A phenylalanine juts from a loop of this target, a TfoX/Sxy family protein from Hyphomicrobiales, with a methionine on one side and a glycine on the other. The binder that meets it is a helical miniprotein of 67 residues. Every structure and outcome described here is computed, and none has been measured.

The target: MSASEGFIELLKDSLRGLGPVSVRRMFGGAGVYADGVMFGLIAEDTFYLKADAATKGAFEAEGLPPFAYESHGRTVAMSYWRIPERLLDDPDEMLSWARAALDVARRTSRRPSPRARAAKTRGRG

The starting binder: MDLEEVKKIVENMSDDERVEYLKKLIKRAKAAGDYDAAKRLIYFIIDNMPDSILKRLLKELGDEMEN

Modelled complex:
Amino acid sequence: MSASEGFIELLKDSLRGLGPVSVRRMFGGAGVYADGVMFGLIAEDTFYLKADAATKGAFEAEGLPPFAYESHGRTVAMSYWRIPERLLDDPDEMLSWARAALDVARRTSRRPSPRARAAKTRGRG
Amino acid sequence: MDLEEVKKIVENMSDDERVEYLKKLIKRAKAAGDYDAAKRLIYFIIDNMPDSILKRLLKELGDEMEN
Repeated sequence: MSASEGFIELLKDSLRGLGPVSVRRMFGGAGVYADGVMFGLIAEDTFYLKADAATKGAFEAEGLPPFAYESHGRTVAMSYWRIPERLLDDPDEMLSWARAALDVARRTSRRPSPRARAAKTRGRG
Repeated sequence: MDLEEVKKIVENMSDDERVEYLKKLIKRAKAAGDYDAAKRLIYFIIDNMPDSILKRLLKELGDEMEN
């Protein structure tokens, strides 16, 4: 199964220092949330963290790939990157990586589309 | 289904239209028993749509998103 109960329990325990964390099952696995923002993805009992151009270098330096799937013969990479397995056994380092992912997720969640930005309506939201 | 074509289609939609369109695609994939297609749609939505679209789809599809 894509996200076993045992793996979810392990992961939530490893992330307790981040504050309240919830996990929501979906087709293909589960989304991992803090404060209503998805910062992580579970697929095949493997944990992936949200990253962007500024943060993905840490994953690349360890040879870790983004989660990817096939669509019509093309490989499509997501913005969620596989964690080093050691983080499951190192809660302080896990929290450091997870905080960076949550920061990325918060920026991405609040960034308007180019169209919304062109409308120049940051004001009243 | 071709997710690049889906992306082009939803680019020109309002948020209400996006939710209705994506909801129909997920329901069709499930009805056909094509759970791989349903999974790929979810991955697409997570990475390409605003959080508000995913949140609305999860709310409106409820039980159907879990199976």

That phenylalanine is the target's F27, and binder residues K30, A38, K39 and I42 gather around it. Further along the binder's third helix, Y43 and I46 lie against more of the target's aromatics and methionines, while the fourth helix runs past the target's R24 and M26. Each design below alters the incumbent, the best binder so far, and is judged against it.

What does E to D at position 4 do, in the binder's first helix? Predicted binding stays about the same. E4 only grazes the target's R74, whereas D4 forms a salt bridge with it. The binder's D2 loses its own bridge to that arginine, so one pairing seems simply to replace another. The starting design stays.

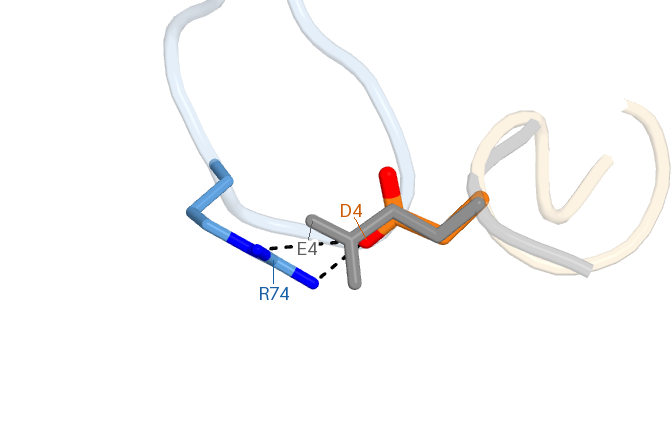
E to D at position 4 beside the target's R74, with the old side chain in gray, the new one in orange and target residues in blue. Each close-up shows one of several predicted models, with close polar atoms joined by dashes; a bond that most other predictions lack is treated as absent in the text.

How about I to N at position 46, with E to D at position 64? This design is predicted to bind far more weakly, and it has no reliable pose. I46 nestles among the target's M26, M38, M78 and Y80, while E64 just brushes the target's F27. A polar amide in that greasy pocket is the likelier culprit, though the changes are not tested apart.

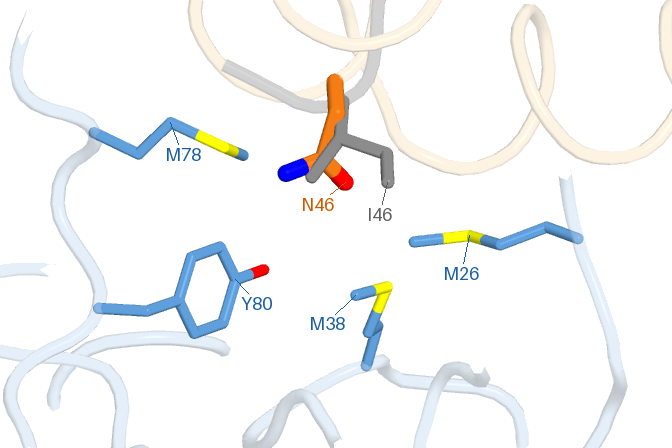
I to N at position 46, with the target's M26, M38, M78 and Y80.

Does D to N at position 36 matter? The modelled interface is essentially unchanged. Neither side chain keeps a steady contact with the target, so this charge on the third helix appears dispensable. The incumbent remains.

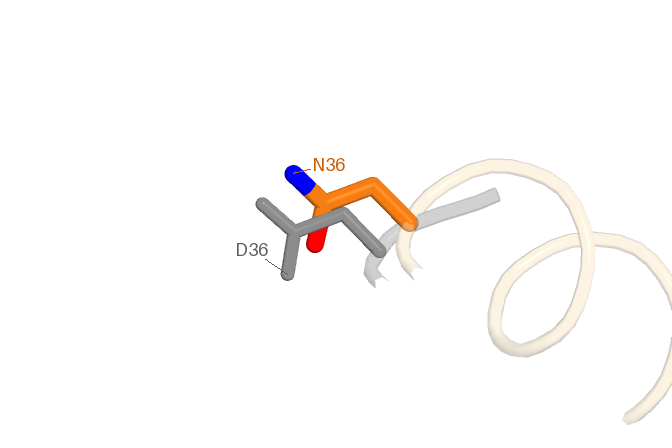
D to N at position 36, with no target residue near enough to draw.

What follows from L to A at position 54, in the fourth helix? The change is predicted to weaken binding. L54 lightly touches the target's Y33 and M38, and alanine reaches neither. The binder's R40 gains a hydrogen bond to the backbone of target E70, but its K30 and M65 both lose hold of F27. The leucine may help seat the helices more than its light contacts suggest.

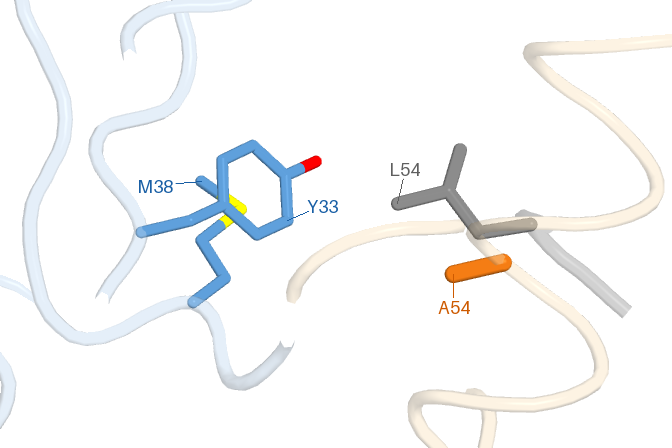
L to A at position 54, near the target's Y33 and M38.

What happens with R to Q at position 40, D to E at position 47, K to N at position 55 and M to I at position 65? The modelled interface improves, and this design becomes the incumbent. Q40 keeps the arginine's contact with target Y69, adds S71 and hydrogen bonds to the E70 backbone. E47 preserves the hydrogen bonds to target S79 and now also packs against it. N55 skims the target's R24, Y33 and G36, and I65 trades a backbone hydrogen bond with F27 for packing against it. No single change can claim the gain.

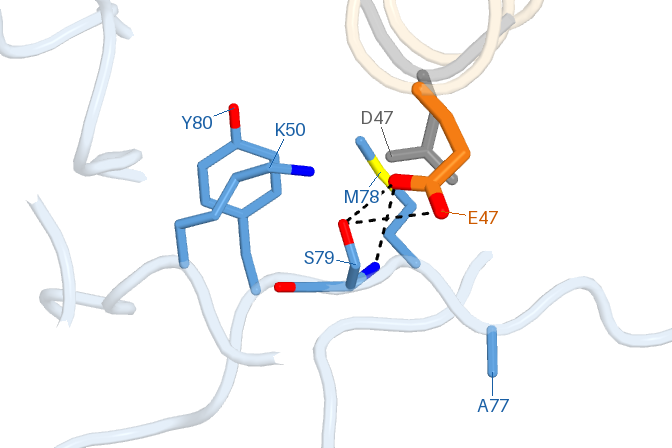
D to E at position 47, with target residues including M78, S79 and Y80.

Next, what of E to Q at position 47 and E to D at position 66? The result is a poorer predicted binder. Q47 still hydrogen bonds to target S79 but no longer packs against it, and the shorter D66 all but leaves target R25. A neutral amide may be a weaker partner for the serine, or the loss may come from the shortened reach at 66.

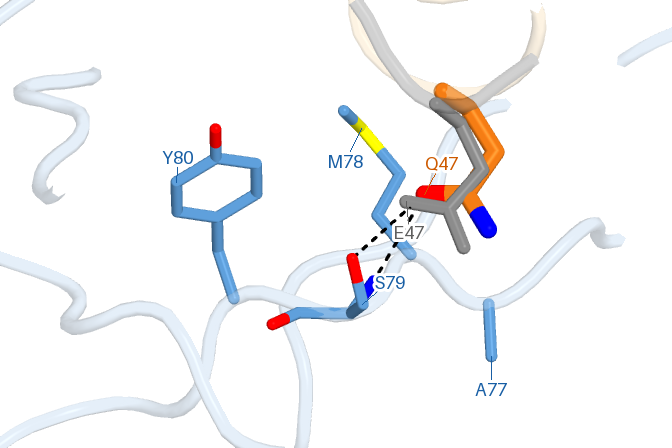
E to Q at position 47, beside the target's M78, S79 and Y80.

How does the binder take L to Y at position 3, A to G at position 38, Q to A at position 40 and E to N at position 66? It is predicted to bind much more weakly. Y3 settles against target S71, but the other changes all give something up. G38 draws away from F27, A40 keeps target Y69 but loses S71 and the E70 hydrogen bond, and N66 hardly reaches target R25. Glycine may also loosen the third helix.

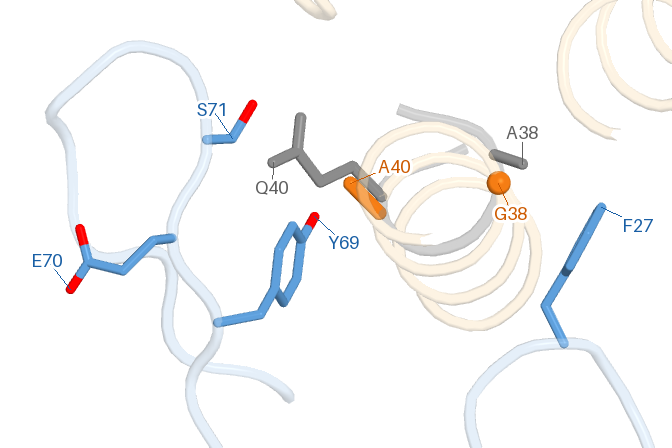
Q to A at position 40 and A to G at position 38, with the target's F27, Y69, E70 and S71.

What comes of R to Y at position 18 and F to Y at position 44? The design scores below the incumbent in predicted binding. In the second helix, R18 barely meets target P114, whereas Y18 rests on R115, which also picks up the binder's M13 and D15. Y44 grazes target Y69 just as F44 does. The binder's D2 loses its bridge to R74, but the contacts offer no clear explanation for the decline.

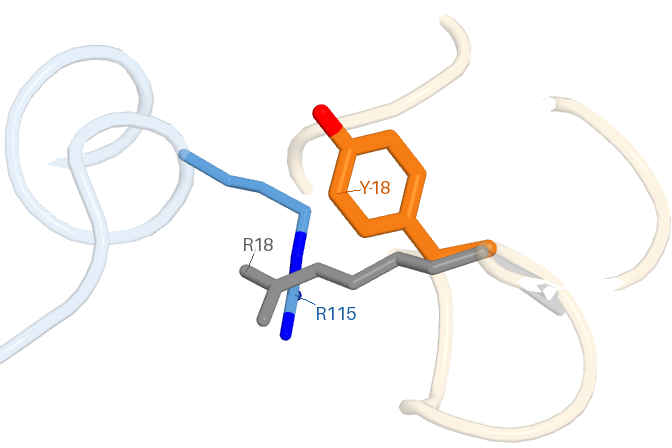
R to Y at position 18 by the target's R115, with the old binder laid onto the new pose.

And D to Q at position 15? Predicted binding holds level, and the incumbent stays. D15 has only a glancing contact with target S113, and Q15 has no steady partner. The binder's D2 again lets go of R74, which suggests that this bridge counts for little.

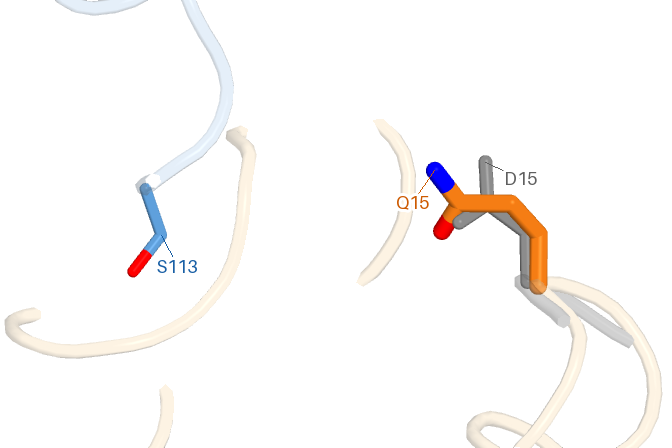
D to Q at position 15, near the target's S113.

Where do R to S at position 18 and K to Y at position 30 lead? The modelled interface deteriorates. S18 gives up the faint touch on target P114, and Y30 lies against F27 as the lysine does, so the contacts say little about why. Both designs that replace R18 so far fall behind, hinting at a role within the binder, but neither isolates it.

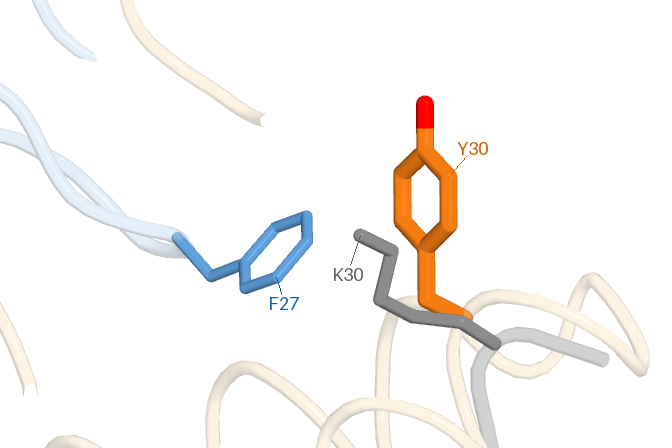
K to Y at position 30, against the target's F27.

What about Q to R at position 40, together with F to L at position 44? The design is predicted to bind about as well as the incumbent, which stays. The restored arginine covers target Y69 and S71 without the hydrogen bond to E70, and L44 skims Y69 much as F44 does. That hydrogen bond looks optional when a long side chain supplies the packing.

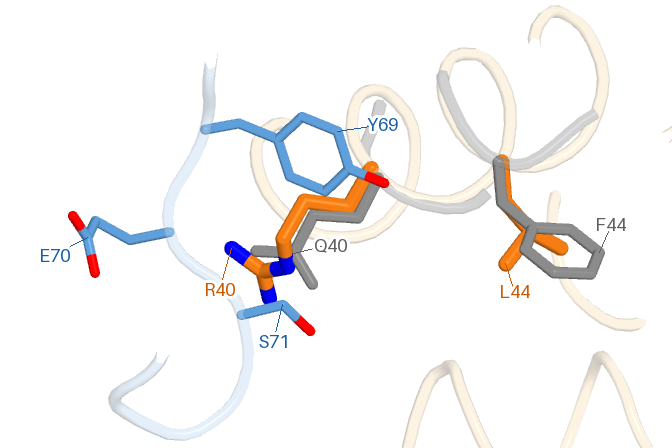
Q to R at position 40 and F to L at position 44, with the target's Y69, E70 and S71.

What does F to L at position 44 do alone? Predicted binding hardly moves, and F44 is kept. Either residue sits at the margin of target Y69, so a ring seems unnecessary here. Read alongside the previous design, this also implies that Q and R serve about equally at position 40.

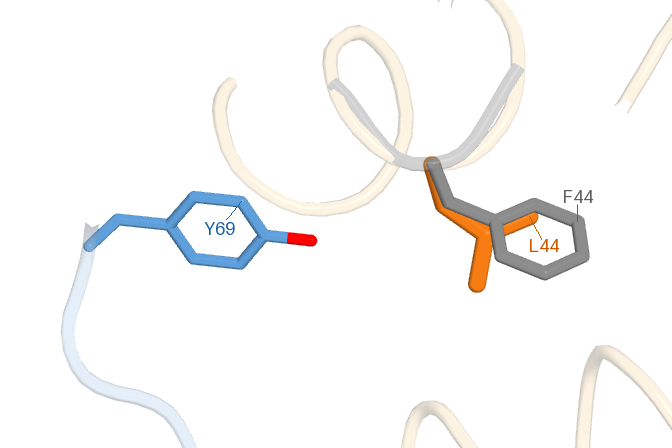
F to L at position 44, next to the target's Y69.

How do M to T at position 1, R to F at position 18, A to F at position 38 and L to D at position 58 play out? They are predicted to weaken binding sharply, leaving no trustworthy pose. M1 and R18 have only light target contacts, but A38 sits against F27, where a ring may not fit. L58 lies on the target's R24 and M26, where aspartate would put a charge against a methionine. Any of the changes could contribute.

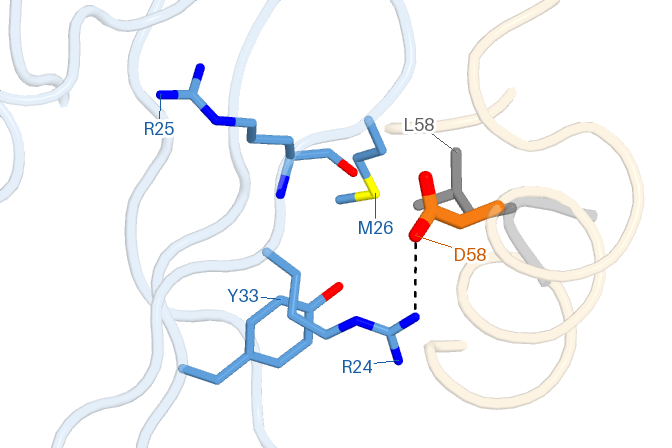
L to D at position 58, with the target's R24, R25, M26 and Y33.

What is the effect of E to D at position 47 and L to M at position 58? This is a poorer predicted binder. D47 keeps the glutamate's contacts with target M78 and S79. M58 keeps the leucine's packing and adds a backbone hydrogen bond to target R24. The contacts do not account for the drop, though a shorter acid or a more flexible hydrophobe might fit less snugly.

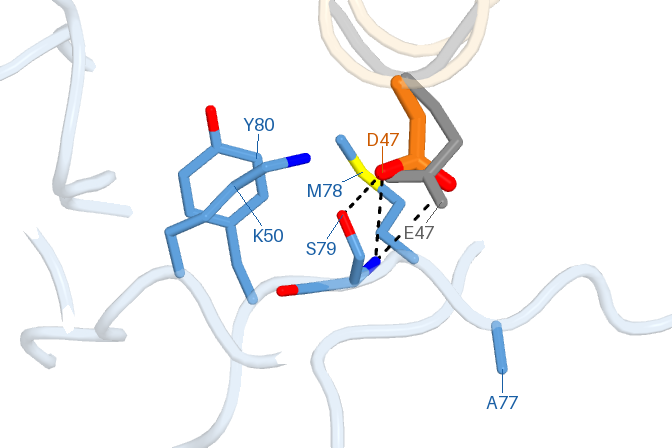
E to D at position 47, beside the target's M78, S79 and Y80.

What about E to W at position 4, Q to H at position 40, Y to Q at position 43 and N to L at position 55? Predicted binding falls far below the incumbent's, and no dependable pose emerges. Y43 is the natural suspect: it lies against the target's G28, F67, Y69 and M78 and hydrogen bonds to the G28 backbone, a span glutamine could hardly cover. Yet the design also removes E4, which pairs with target R74, and alters the residues facing E70 and Y33, so the blame is uncertain.

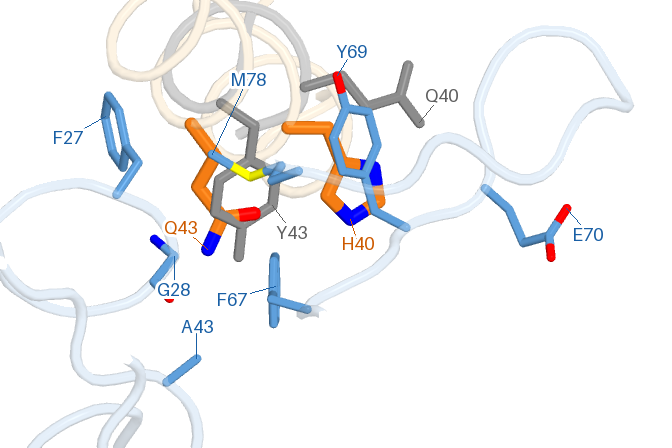
Y to Q at position 43 and Q to H at position 40, laid onto the earlier design's pose, with target residues including G28, F67, Y69, E70 and M78.

How does the fourth helix respond to K to D at position 59 and G to S at position 62? The design is predicted to bind more tightly and takes over as incumbent. K59 has no steady partner, whereas D59 forms a salt bridge with target R24. Nearby, the binder's N55 gains hydrogen bonds to R24 and Y33, and its I65 reaches target R25. Reversing the charge beside an arginine is a plausible cause, although S62, which makes no steady target contact, may help by firming up the helix.

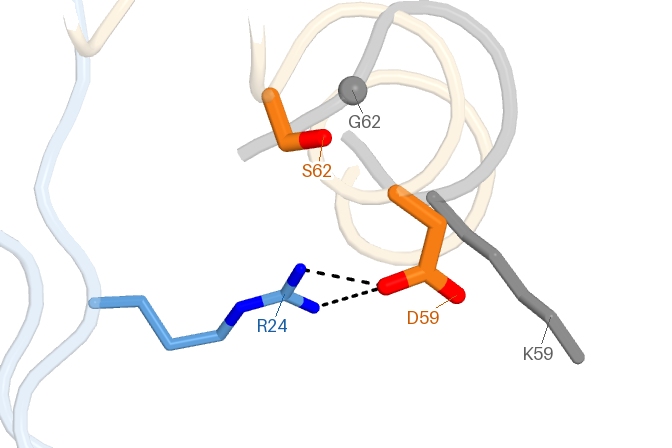
K to D at position 59 and G to S at position 62, with the target's R24.

Does I to L at position 42 make a difference? It is predicted to weaken binding. Leucine still contacts the target's M26 and F27, but the binder's K39 and Y43 come away from G28, and Y43 loses its hydrogen bond there. The two side chains are isomers, so isoleucine's branching probably sets how the target loop lies against the helix.

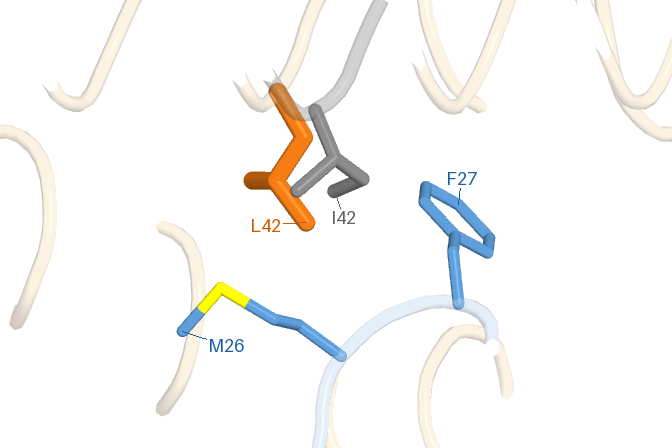
I to L at position 42, against the target's M26 and F27.

What does M to P at position 1 bring? It gives a better predicted binder, and the change is carried forward. Both residues make a backbone hydrogen bond to target H72, and the binder's N55 actually loses its bond to R24, so the contacts leave the gain unexplained. Proline may stiffen the start of the chain.

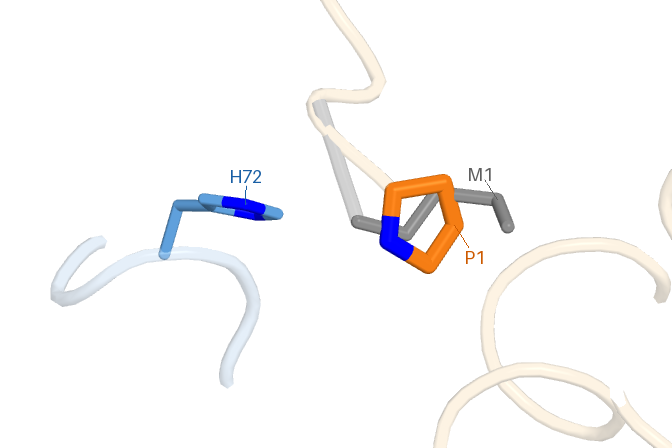
M to P at position 1, beside the target's H72.

What happens with D to P at position 51 and L to S at position 58? The modelled interface deteriorates badly. D51 hydrogen bonds to the backbone of target M38, while P51 only brushes G36. S58 touches the target's M26 and F27 but leaves R24. Elsewhere, the binder's I26 and K30 slip off F27, and its Y43 stops packing on G28. A lost hydrogen bond and a smaller, polar residue at 58 may together shift the whole binder.

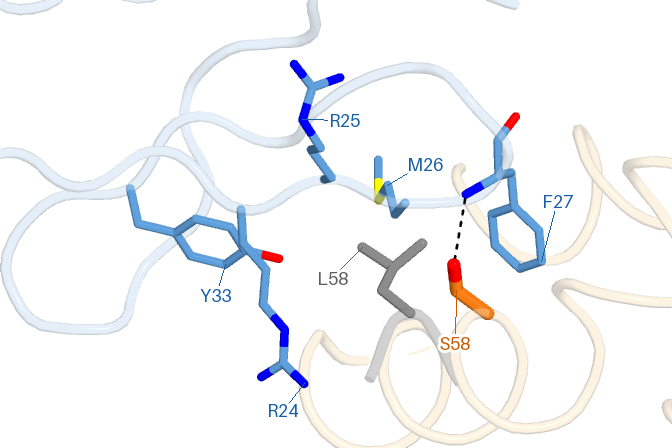
L to S at position 58, with the target's R24, R25, M26, F27 and Y33.

The best design overall is the one that introduces P1, on top of Q40, E47, N55, D59, S62 and I65. It is predicted to bind far more tightly than the starting binder, with a confidently modelled interface.

Its sequence: PDLEEVKKIVENMSDDERVEYLKKLIKRAKAAGDYDAAKQLIYFIIENMPDSILNRLLDELSDEIEN

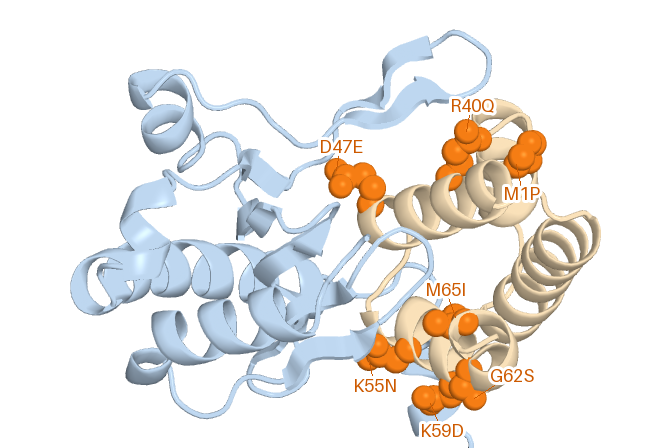
The final complex, with the target in pale blue, the binder in pale orange and side chains that differ from the start as orange spheres.

The predictions favor a closely fitted, largely hydrophobic center. On the binder, that means a small A38 and a branched I42 against the target's F27, Y43 spanning G28, F67, Y69 and M78, I46 in the methionine-rich pocket, and L58 over R24 and M26. Leucine at 54 seems to support this arrangement. Only I42 and L54 among these are tested alone, so the case for the rest comes from contacts and combined changes.

Around that center, the predictions favor polar side chains matched to their partners: an acid at 59 for the target's R24, glutamate at 47 for S79, aspartate at 51 for the M38 backbone, asparagine at 55 for Y33, and a long Q or R at 40 over Y69. Proline is preferred to methionine at position 1, while positions 4, 15, 36 and 44 tolerate modest swaps. The models argue against polar replacements for the central hydrophobes, against resizing A38, and against assuming that a similar side chain, or an extra contact at the rim, will preserve the fit.